Scientist: The target is an HPr-rel-A system PqqD family peptide chaperone from Chromatiales, and the sequence shown may be just one domain of it. The binder is an 81-residue minibinder.

Target: MNSGTHRWSVLPDTVLHWYCADDETLVYYEQAGTTHLLTATSAEALRFLEYNEANIGELVAVVSQTLTLDVDGDDEFFFLMEALVEQLQKLGLIEACAH

Starting binder: NESEEEEELLEFDENYPFEVFSIPHGPVFKALQGNEEALKELLEIMRKKARELEEAVSEGSKKKMKEIMKEMREELEELIQ

Co-folded model of the target and the binder:
Amino acid sequence: MNSGTHRWSVLPDTVLHWYCADDETLVYYEQAGTTHLLTATSAEALRFLEYNEANIGELVAVVSQTLTLDVDGDDEFFFLMEALVEQLQKLGLIEACAH
Amino acid sequence: NESEEEEELLEFDENYPFEVFSIPHGPVFKALQGNEEALKELLEIMRKKARELEEAVSEGSKKKMKEIMKEMREELEELIQ
Repeated sequence: MNSGTHRWSVLPDTVLHWYCADDETLVYYEQAGTTHLLTATSAEALRFLEYNEANIGELVAVVSQTLTLDVDGDDEFFFLMEALVEQLQKLGLIEACAH
Repeated sequence: NESEEEEELLEFDENYPFEVFSIPHGPVFKALQGNEEALKELLEIMRKKARELEEAVSEGSKKKMKEIMKEMREELEELIQ
């Protein structure tokens, strides 16, 4: 796990196709030829990273606010976000930004 | 030609957070673009299989996991036909 100081964003030249129905989200990653079913948490995180870069703390704040979650002092949500970011990186969807 | 990535990624292993469920059958989405009913069916198939995989992972059954992925592949192929 990288520290919360790494900033993440969707890779340049990534083409994502989105389909949402009934609180569920599919995304097709054209370059990798993969299809993903996303939870609300992962969909909001990935949507934010499409146009922004963020560290884990910023993702926690943005996603919890968007989903109206009470995560004040919740280490479990922070660790969930770390695991999600690791998953997205392994799938080739995001990368750590250079500073 | 995509089956091995599903089995080798092991995204659903011992610490399986169901935040992302991925398949290497990406062309299925592309084949169904513009067909709302088919995309909804694709989503329902993936959701059902993700739930089955979650159970198989909790049981530690790699055999069940492979069966579920095989069944999913067959259902996706029928959806495209």

Where on the target does this binder sit?

Colleague: On a surface made of strands and helices. The binder's first strand runs along the target strand from G33 to L38, and the two pair backbone to backbone. Beside that strand, a target helix presents L84, Q87, L88 and L91. On the other side, the binder's F29 and its third helix cover the target's Y19, L26 and Y28, while binder R47 forms a salt bridge with target E24. The structures and binding effects we discuss are plausible, but they are computed, not measured. Whether any of these designs really binds is unknown.

Scientist: Then take the starting design as the parent sequence. Should F12V + V20I be considered a gain-of-binding variant?

Colleague: F12, in the binder's first helix, has no steady target contact. V20, in the first strand, touches the target's H36, L38 and Q87. No, binding is predicted to be neutral, so the parent sequence stays. I20 keeps L38, gives up H36 and Q87, and reaches S42, L84, L88 and L91; V12 still touches nothing steadily. The larger side chain probably explains the longer reach, but the pair shows no predicted benefit from it.

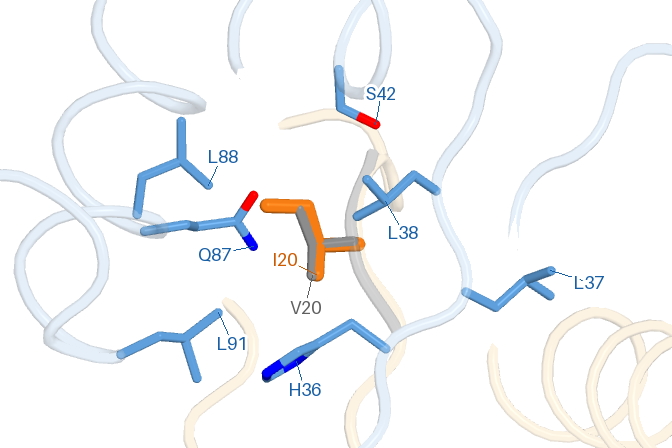
Close-up of V20I, with the old side chain in gray, the new one in orange and the target's H36, L37, L38, S42, Q87, L88 and L91 in blue. In every panel, a dashed line is a polar contact in that particular model; the discussion ignores those that don't recur across predictions.

Scientist: What's the verdict on V20I + L43I?

Colleague: V20 is as before. L43, in the third helix, rests against the target's Y19, E24 and L26. Favourable: binding is predicted to improve, and this pair becomes the parent sequence. I20 now meets L38, S42, L84, Q87, L88 and L91, and I43 keeps its contacts and adds L37. One contact goes, between binder M46 and target H36. More greasy contact is a likely reason, though the step can't divide the credit between the two replacements.

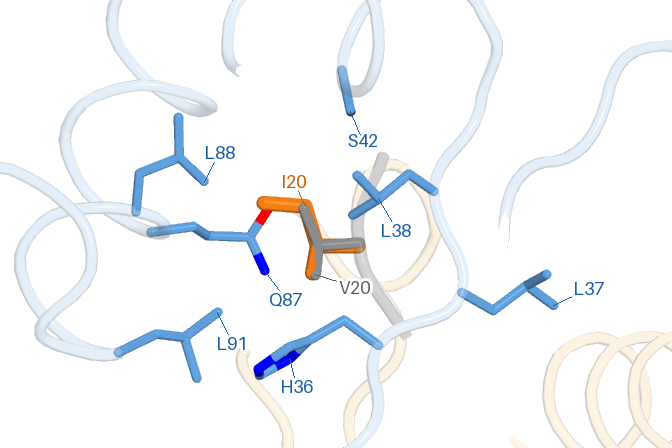
Close-up of V20I in the step that also carries L43I, with the target's H36, L37, L38, S42, Q87, L88 and L91 drawn.

Scientist: Is the F21Y variant worth pursuing for binding?

Colleague: F21 is in the first strand, where its backbone pairs with the backbone of the target's L37. No, it is predicted to bind much worse, and the parent sequence stays. Y21 keeps that backbone pairing. Elsewhere, binder Y16 even gains a hydrogen bond to target K90, and F29 gains contact with T35. So the contacts don't explain the drop. The added hydroxyl may be poorly tolerated at this position, but that is only an inference.

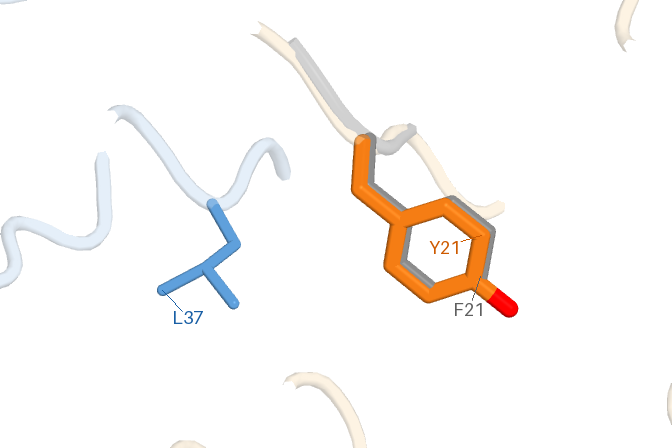
Close-up of F21Y, with the target's L37 drawn.

Scientist: Hey, F29W: good idea or bad idea for binding?

Colleague: F29 begins the second helix and lies against the target's H17, Y19, L26 and Y28. Neither, really. Predicted binding holds steady, and the parent sequence is unchanged. W29 touches the same four residues. Two neighbouring contacts disappear: the G26 backbone hydrogen bond to T35, and K30 against Y28. Swapping one aromatic ring for a larger one probably preserves the main surface without adding to it.

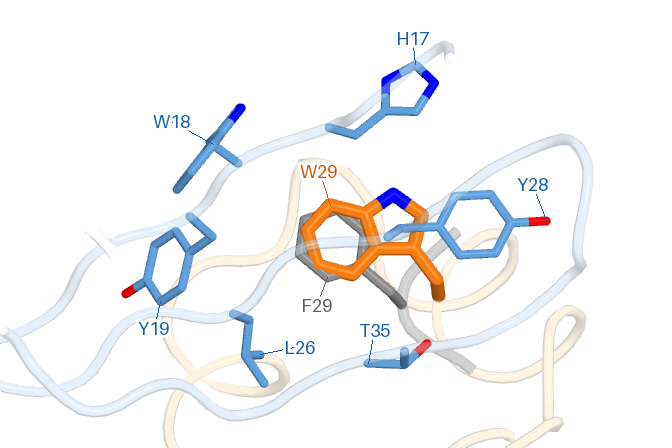
Close-up of F29W, with the target's H17, W18, Y19, L26, Y28 and T35 drawn.

Scientist: Should Y16H + S22T be considered a gain-of-binding variant?

Colleague: Y16, in a loop, touches the target's A83. S22, in the first strand, touches H36 and hydrogen-bonds to it. No, the prediction is neutral, and the parent sequence stays. H16 loses A83, though its backbone now hydrogen-bonds to Q87. T22 keeps both H36 interactions and adds T34 and L91, probably through its extra methyl group. Nothing in the contacts says why that addition brings no predicted gain here.

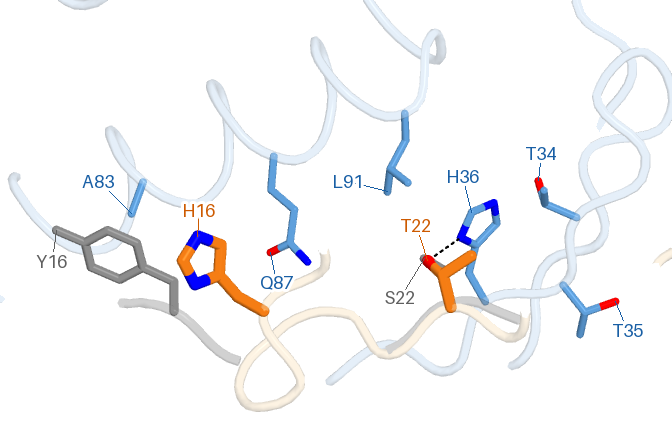
Close-up of S22T and Y16H, with the target's T34, T35, H36, A83, Q87 and L91 drawn.

Scientist: What's the verdict on Y16H alone?

Colleague: The parent's Y16 contacts only A83 on the target. Neutral: binding is predicted to be unchanged, and the parent sequence carries on. H16 still touches A83. Both side chains are aromatic rings with some polarity, which may be all this loop position needs.

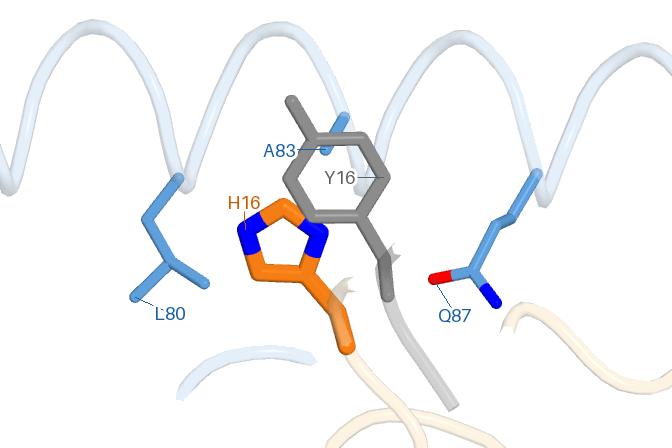
Close-up of Y16H, with the target's L80, A83 and Q87 drawn.

Scientist: Is the Q33H + L39I variant worth pursuing for binding?

Colleague: Q33, in a loop, has only a glancing contact with the target's H17. L39, in the third helix, sits against Y19. No, it is predicted to bind far worse, so the parent sequence stays. I39 still meets Y19, and H33 makes a slight contact with Y19 instead of H17. Around them, F29 loses L26, K30 loses Y28, and the G26 backbone loses its hydrogen bond to T35. Y16 gains E86, by contact and hydrogen bond. Those losses may matter, but the step doesn't show which replacement causes them.

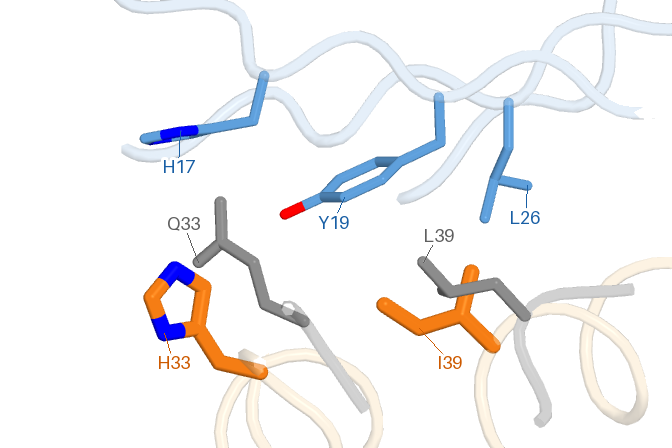
Close-up of L39I and Q33H, with the target's H17, Y19 and L26 drawn.

Scientist: Hey, I20W + K40F: good idea or bad idea for binding?

Colleague: I20 is surrounded by the target's L38, S42, L84, Q87, L88 and L91, and K40, in the third helix, touches Y19. Bad idea; predicted binding drops sharply, and the parent sequence is kept. The model gives no reliable placement for either new side chain, so there are no new contacts to interpret. Tryptophan is much bulkier than isoleucine and may not fit among those residues, but K40F could contribute to the loss too.

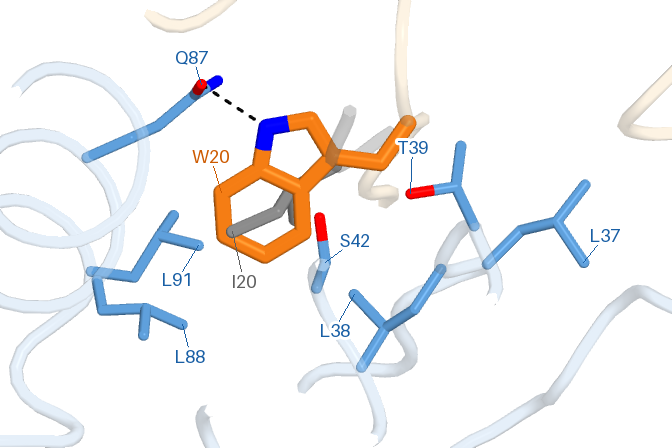
Close-up of I20W, with the target's L37, L38, T39, S42, Q87, L88 and L91 drawn.

Scientist: Should S22W + P27I be considered a gain-of-binding variant?

Colleague: S22 touches and hydrogen-bonds to the target's H36. P27, at the start of the second helix, only grazes Y28 and G33. No, it is predicted to lose a great deal of binding, and the parent sequence stays. Again, neither new side chain is placed with confidence. Replacing a very small residue with a very large one at 22 is a plausible cause, but the two changes aren't separated.

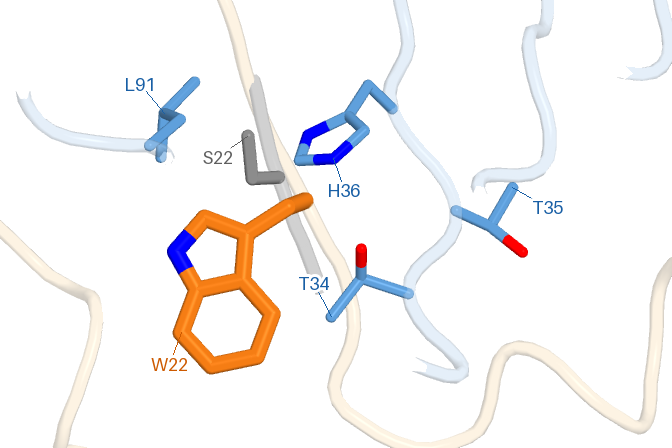
Close-up of S22W, with the target's T34, T35, H36 and L91 drawn.

Scientist: What's the verdict on D13F + G26S?

Colleague: D13, in the first helix, forms a salt bridge with the target's K90. G26, in a loop, pairs backbone to backbone with G33, and its backbone also hydrogen-bonds to T35. Favourable: binding is predicted to improve, and both replacements enter the parent sequence. F13 finds no steady contact, so the salt bridge is simply lost. S26 keeps the G33 pairing and adds side-chain contact there, but loses T35. Nearby, F12 now touches Q87, and Y16 contacts and hydrogen-bonds to E86, while I20 lets go of Q87. With gains and losses mixed, the contacts don't show which replacement helps.

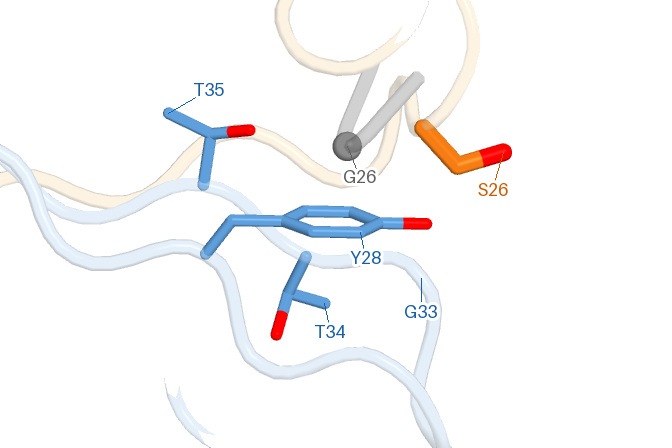
Close-up of G26S, with the target's Y28, G33, T34 and T35 drawn.

Scientist: Is the S22T variant worth pursuing for binding, now on its own?

Colleague: S22 still has its contact and hydrogen bond with the target's H36. Yes, it is predicted to bind better, and T22 joins the parent sequence. It keeps both interactions and adds T34 and L91, while binder I20 and M46 also come to touch H36. The extra methyl probably fills space without costing the polar contact. The same replacement looked neutral beside Y16H in an earlier parent, so its predicted value may depend on the surroundings.

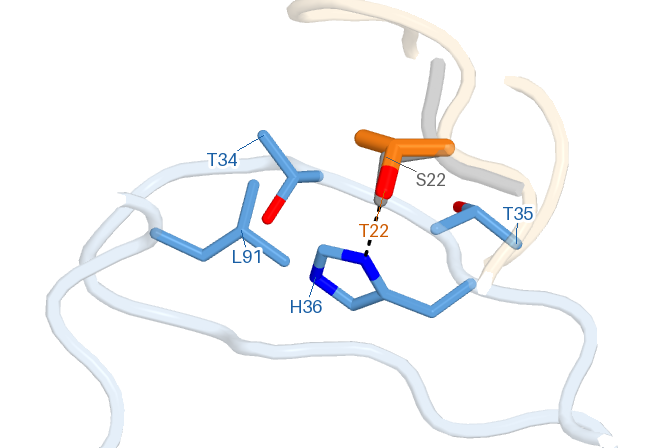
Close-up of S22T, with the target's T34, T35, H36 and L91 drawn.

Scientist: Hey, F29L + K30R: good idea or bad idea for binding?

Colleague: F29 covers the target's H17, L26, Y28 and T35, and its neighbour K30 touches Y28. Bad idea; binding is predicted to fall heavily, and the parent sequence stays. L29 keeps only Y28, and R30 has no steady contact. Q33 also loses its hydrogen bond to H17, and E36 and K40 both lose Y19. Losing the aromatic ring is a likely cause, since W29 held its contacts and its predicted binding. K30R may still share the blame.

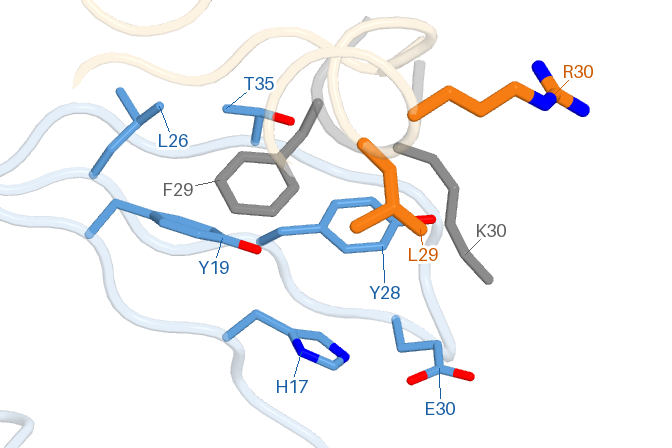
Close-up of F29L and K30R, with the target's H17, Y19, L26, Y28, E30 and T35 drawn.

Scientist: Should I23H be considered a gain-of-binding variant?

Colleague: I23, in the first strand, pairs its backbone with that of the target's T35 and rests its side chain there too. No, it is predicted to lose binding by a wide margin, and the parent sequence is unchanged. H23 keeps the backbone pairing but not the side-chain contact. M46 also loses L26, while F12 gains K90. A polar ring is probably a poor substitute for a greasy side chain here.

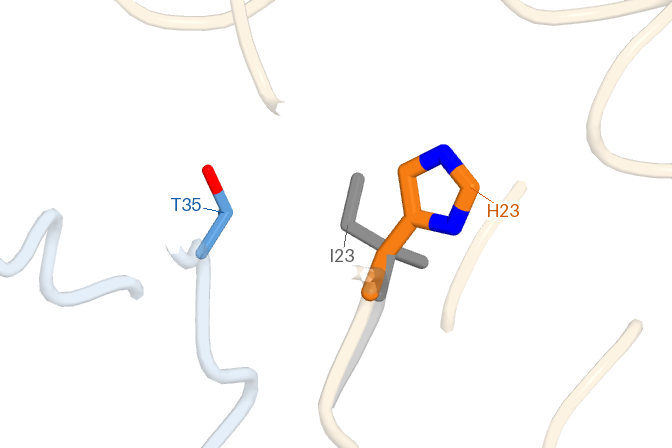
Close-up of I23H, with the target's T35 drawn.

Scientist: What's the verdict on P17T + V28S?

Colleague: P17, in a loop, touches the target's L80 and A83, and its backbone hydrogen-bonds to Q87. V28, in the second helix, only brushes T35. Unfavourable, with weaker predicted binding, so the parent sequence stays. T17 keeps A83 and the backbone hydrogen bond and adds contact with Q87, but loses L80. S28 touches nothing steadily. F12 loses Q87 and Y16 loses E86, although the I20 backbone gains a hydrogen bond to Q87. Both replacements trade greasy surface for polar, which may be the cost, but they can't be told apart.

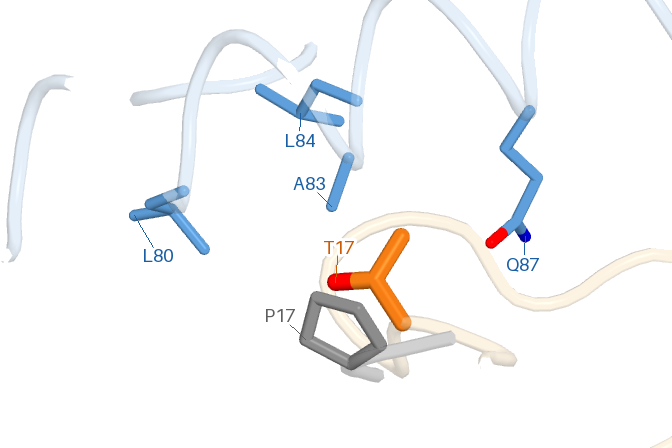
Close-up of P17T, with the target's L80, A83, L84 and Q87 drawn.

Scientist: Is the S26R + R47T variant worth pursuing for binding?

Colleague: S26 pairs its backbone with that of the target's G33, and R47, in the third helix, holds the salt bridge with E24. No, it is predicted to bind worse, and the parent sequence stays. R26 keeps the backbone pairing. T47 has only faint contact with E24 and L37, and being uncharged it can't form the salt bridge. That loss is a reasonable explanation, but S26R isn't cleared. Contacts from P17 to Q87, F29 to T35 and Q33 to H17 go as well.

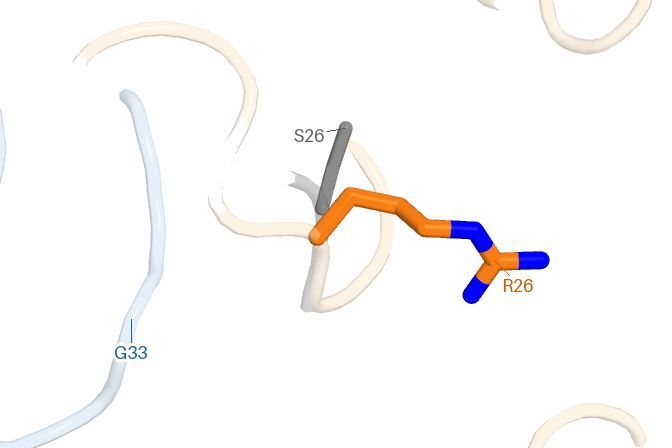
Close-up of S26R, with the target's G33 drawn.

Scientist: Hey, L39M: good idea or bad idea for binding?

Colleague: L39 lies against the target's Y19. Good idea, predicted affinity rises, and M39 enters the parent sequence. It still touches Y19. Around it, E36 gains a hydrogen bond to Y19, Y16 regains A83, and the I20 backbone gains a hydrogen bond to Q87. In exchange, the P17 backbone loses Q87, Q33 loses H17 and K40 loses Y19. Methionine's flexibility may suit the aromatic surface, though such mixed changes don't prove it.

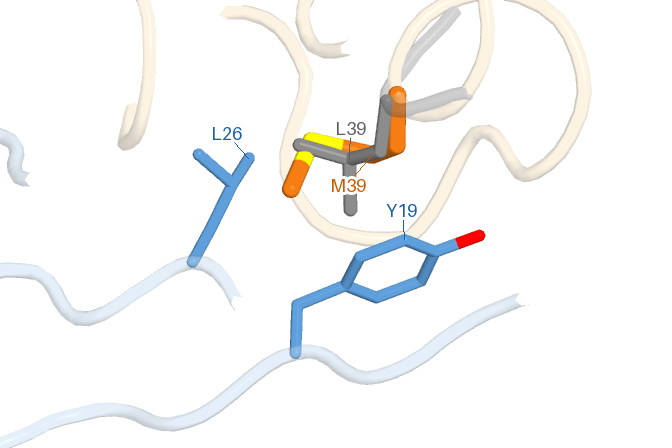
Close-up of L39M, with the target's Y19 and L26 drawn.

Scientist: Should I20Y be considered a gain-of-binding variant?

Colleague: I20 now touches the target's H36, L38, L84, Q87, L88 and L91, and its backbone hydrogen-bonds to Q87. No, it is predicted to lose much of its binding, and the parent sequence stays. Y20 keeps L38, Q87 and L91 but loses the other three and the backbone hydrogen bond. Y16 and P17 lose contacts nearby too. A large ring with a polar hydroxyl probably suits this greasy spot less well than isoleucine.

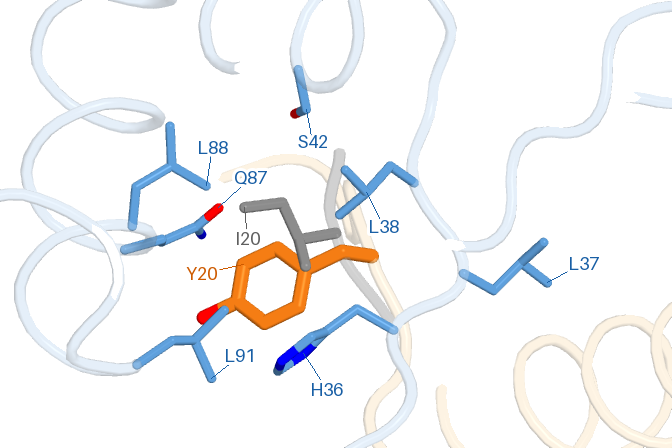
Close-up of I20Y, with the target's H36, L37, L38, S42, Q87, L88 and L91 drawn.

Scientist: What's the verdict on M39E?

Colleague: M39 sits against the target's Y19. Unfavourable, with much weaker predicted binding; the parent sequence stays. E39 still touches Y19, but Y16 loses A83, and I20 loses both its contact and its backbone hydrogen bond with Q87. A negative charge probably gains little from resting on an aromatic residue and pays for giving up water.

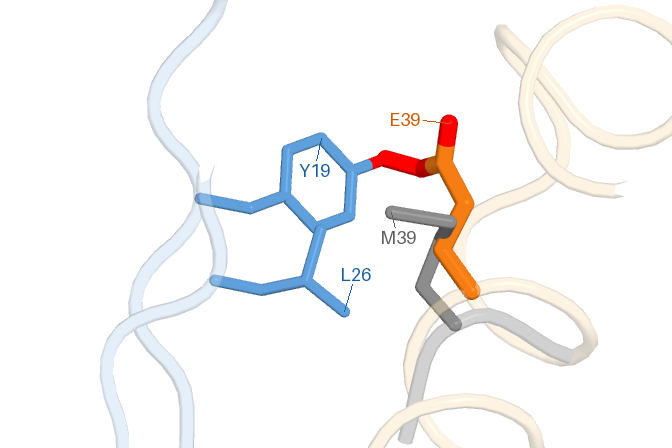
Close-up of M39E, with the target's Y19 and L26 drawn.

Scientist: Is the F12W variant worth pursuing for binding?

Colleague: F12 now touches the target's Q87, K90 and L91. No, it is predicted to bind worse, and the parent sequence stays. W12 meets the same three residues. However, Y16 loses A83 and M46 loses H36, while H25 exchanges its side-chain contact with G33 for backbone pairing. The bulkier ring may disturb its neighbours.

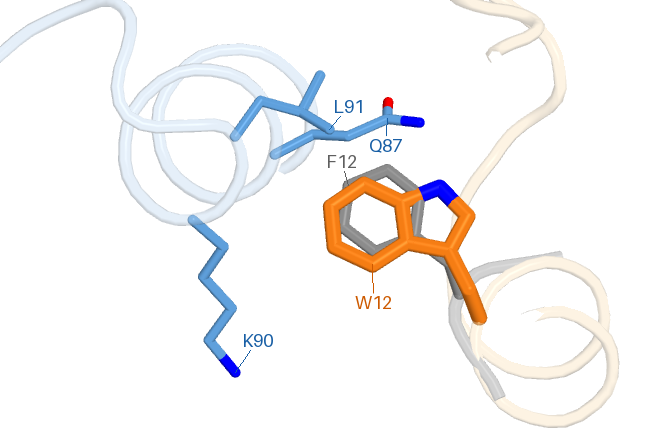
Close-up of F12W, with the target's Q87, K90 and L91 drawn.

Scientist: So which design stands at the end?

Colleague: The parent sequence carrying V20I, L43I, D13F, G26S, S22T and L39M. It is predicted to bind far better than the starting design.

Final binder: NESEEEEELLEFFENYPFEIFTIPHSPVFKALQGNEEAMKELIEIMRKKARELEEAVSEGSKKKMKEIMKEMREELEELIQ

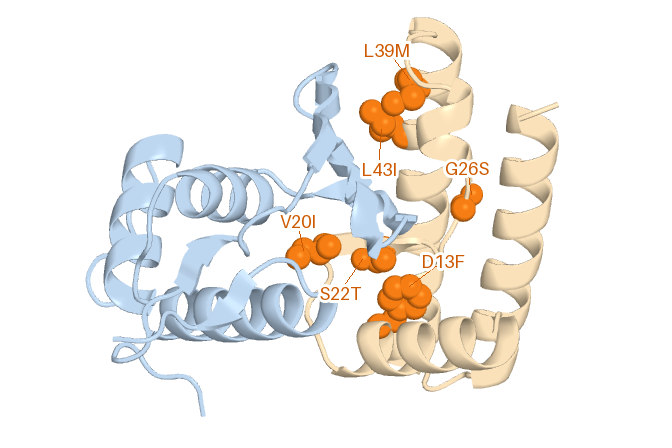
The whole final complex, with the target in pale blue, the binder in pale orange and the side chains that differ from the start as orange spheres.

Scientist: What does this target want from a binder?

Colleague: The predictions favor a greasy first strand that pairs with the target's strand from G33 to L38. Keep F21 and I23, because a hydroxyl at 21 or a histidine at 23 is predicted to be costly even with the backbone pairing intact. At 20, facing L38, L84, L88 and L91, isoleucine is favored. Tyrosine does badly there, as does tryptophan, though that was tested with K40F. At 22, threonine suits H36 and L91; tryptophan fared badly, but only alongside P27I.

Over Y19, L26 and Y28, position 29 seems to want an aromatic ring: phenylalanine and tryptophan look equal, while leucine, tested with K30R, does not hold up. Position 39 favors methionine against Y19 and should avoid glutamate. Isoleucine there was tested only with Q33H, so its poor result is less certain. I43 belongs to a favorable pair, without proof of its own share.

Near the target's Q87 and K90, phenylalanine at 12 is favored over tryptophan, while position 16 tolerates histidine. Keeping P17, a small residue at 26 and R47 opposite E24 is sensible, but each was challenged only in combination. The gain from D13F + G26S is likewise shared. The broad lesson is to match greasy surface with side chains that fit, keep the backbone pairing, and avoid adding bulk or polarity where the strand meets the target.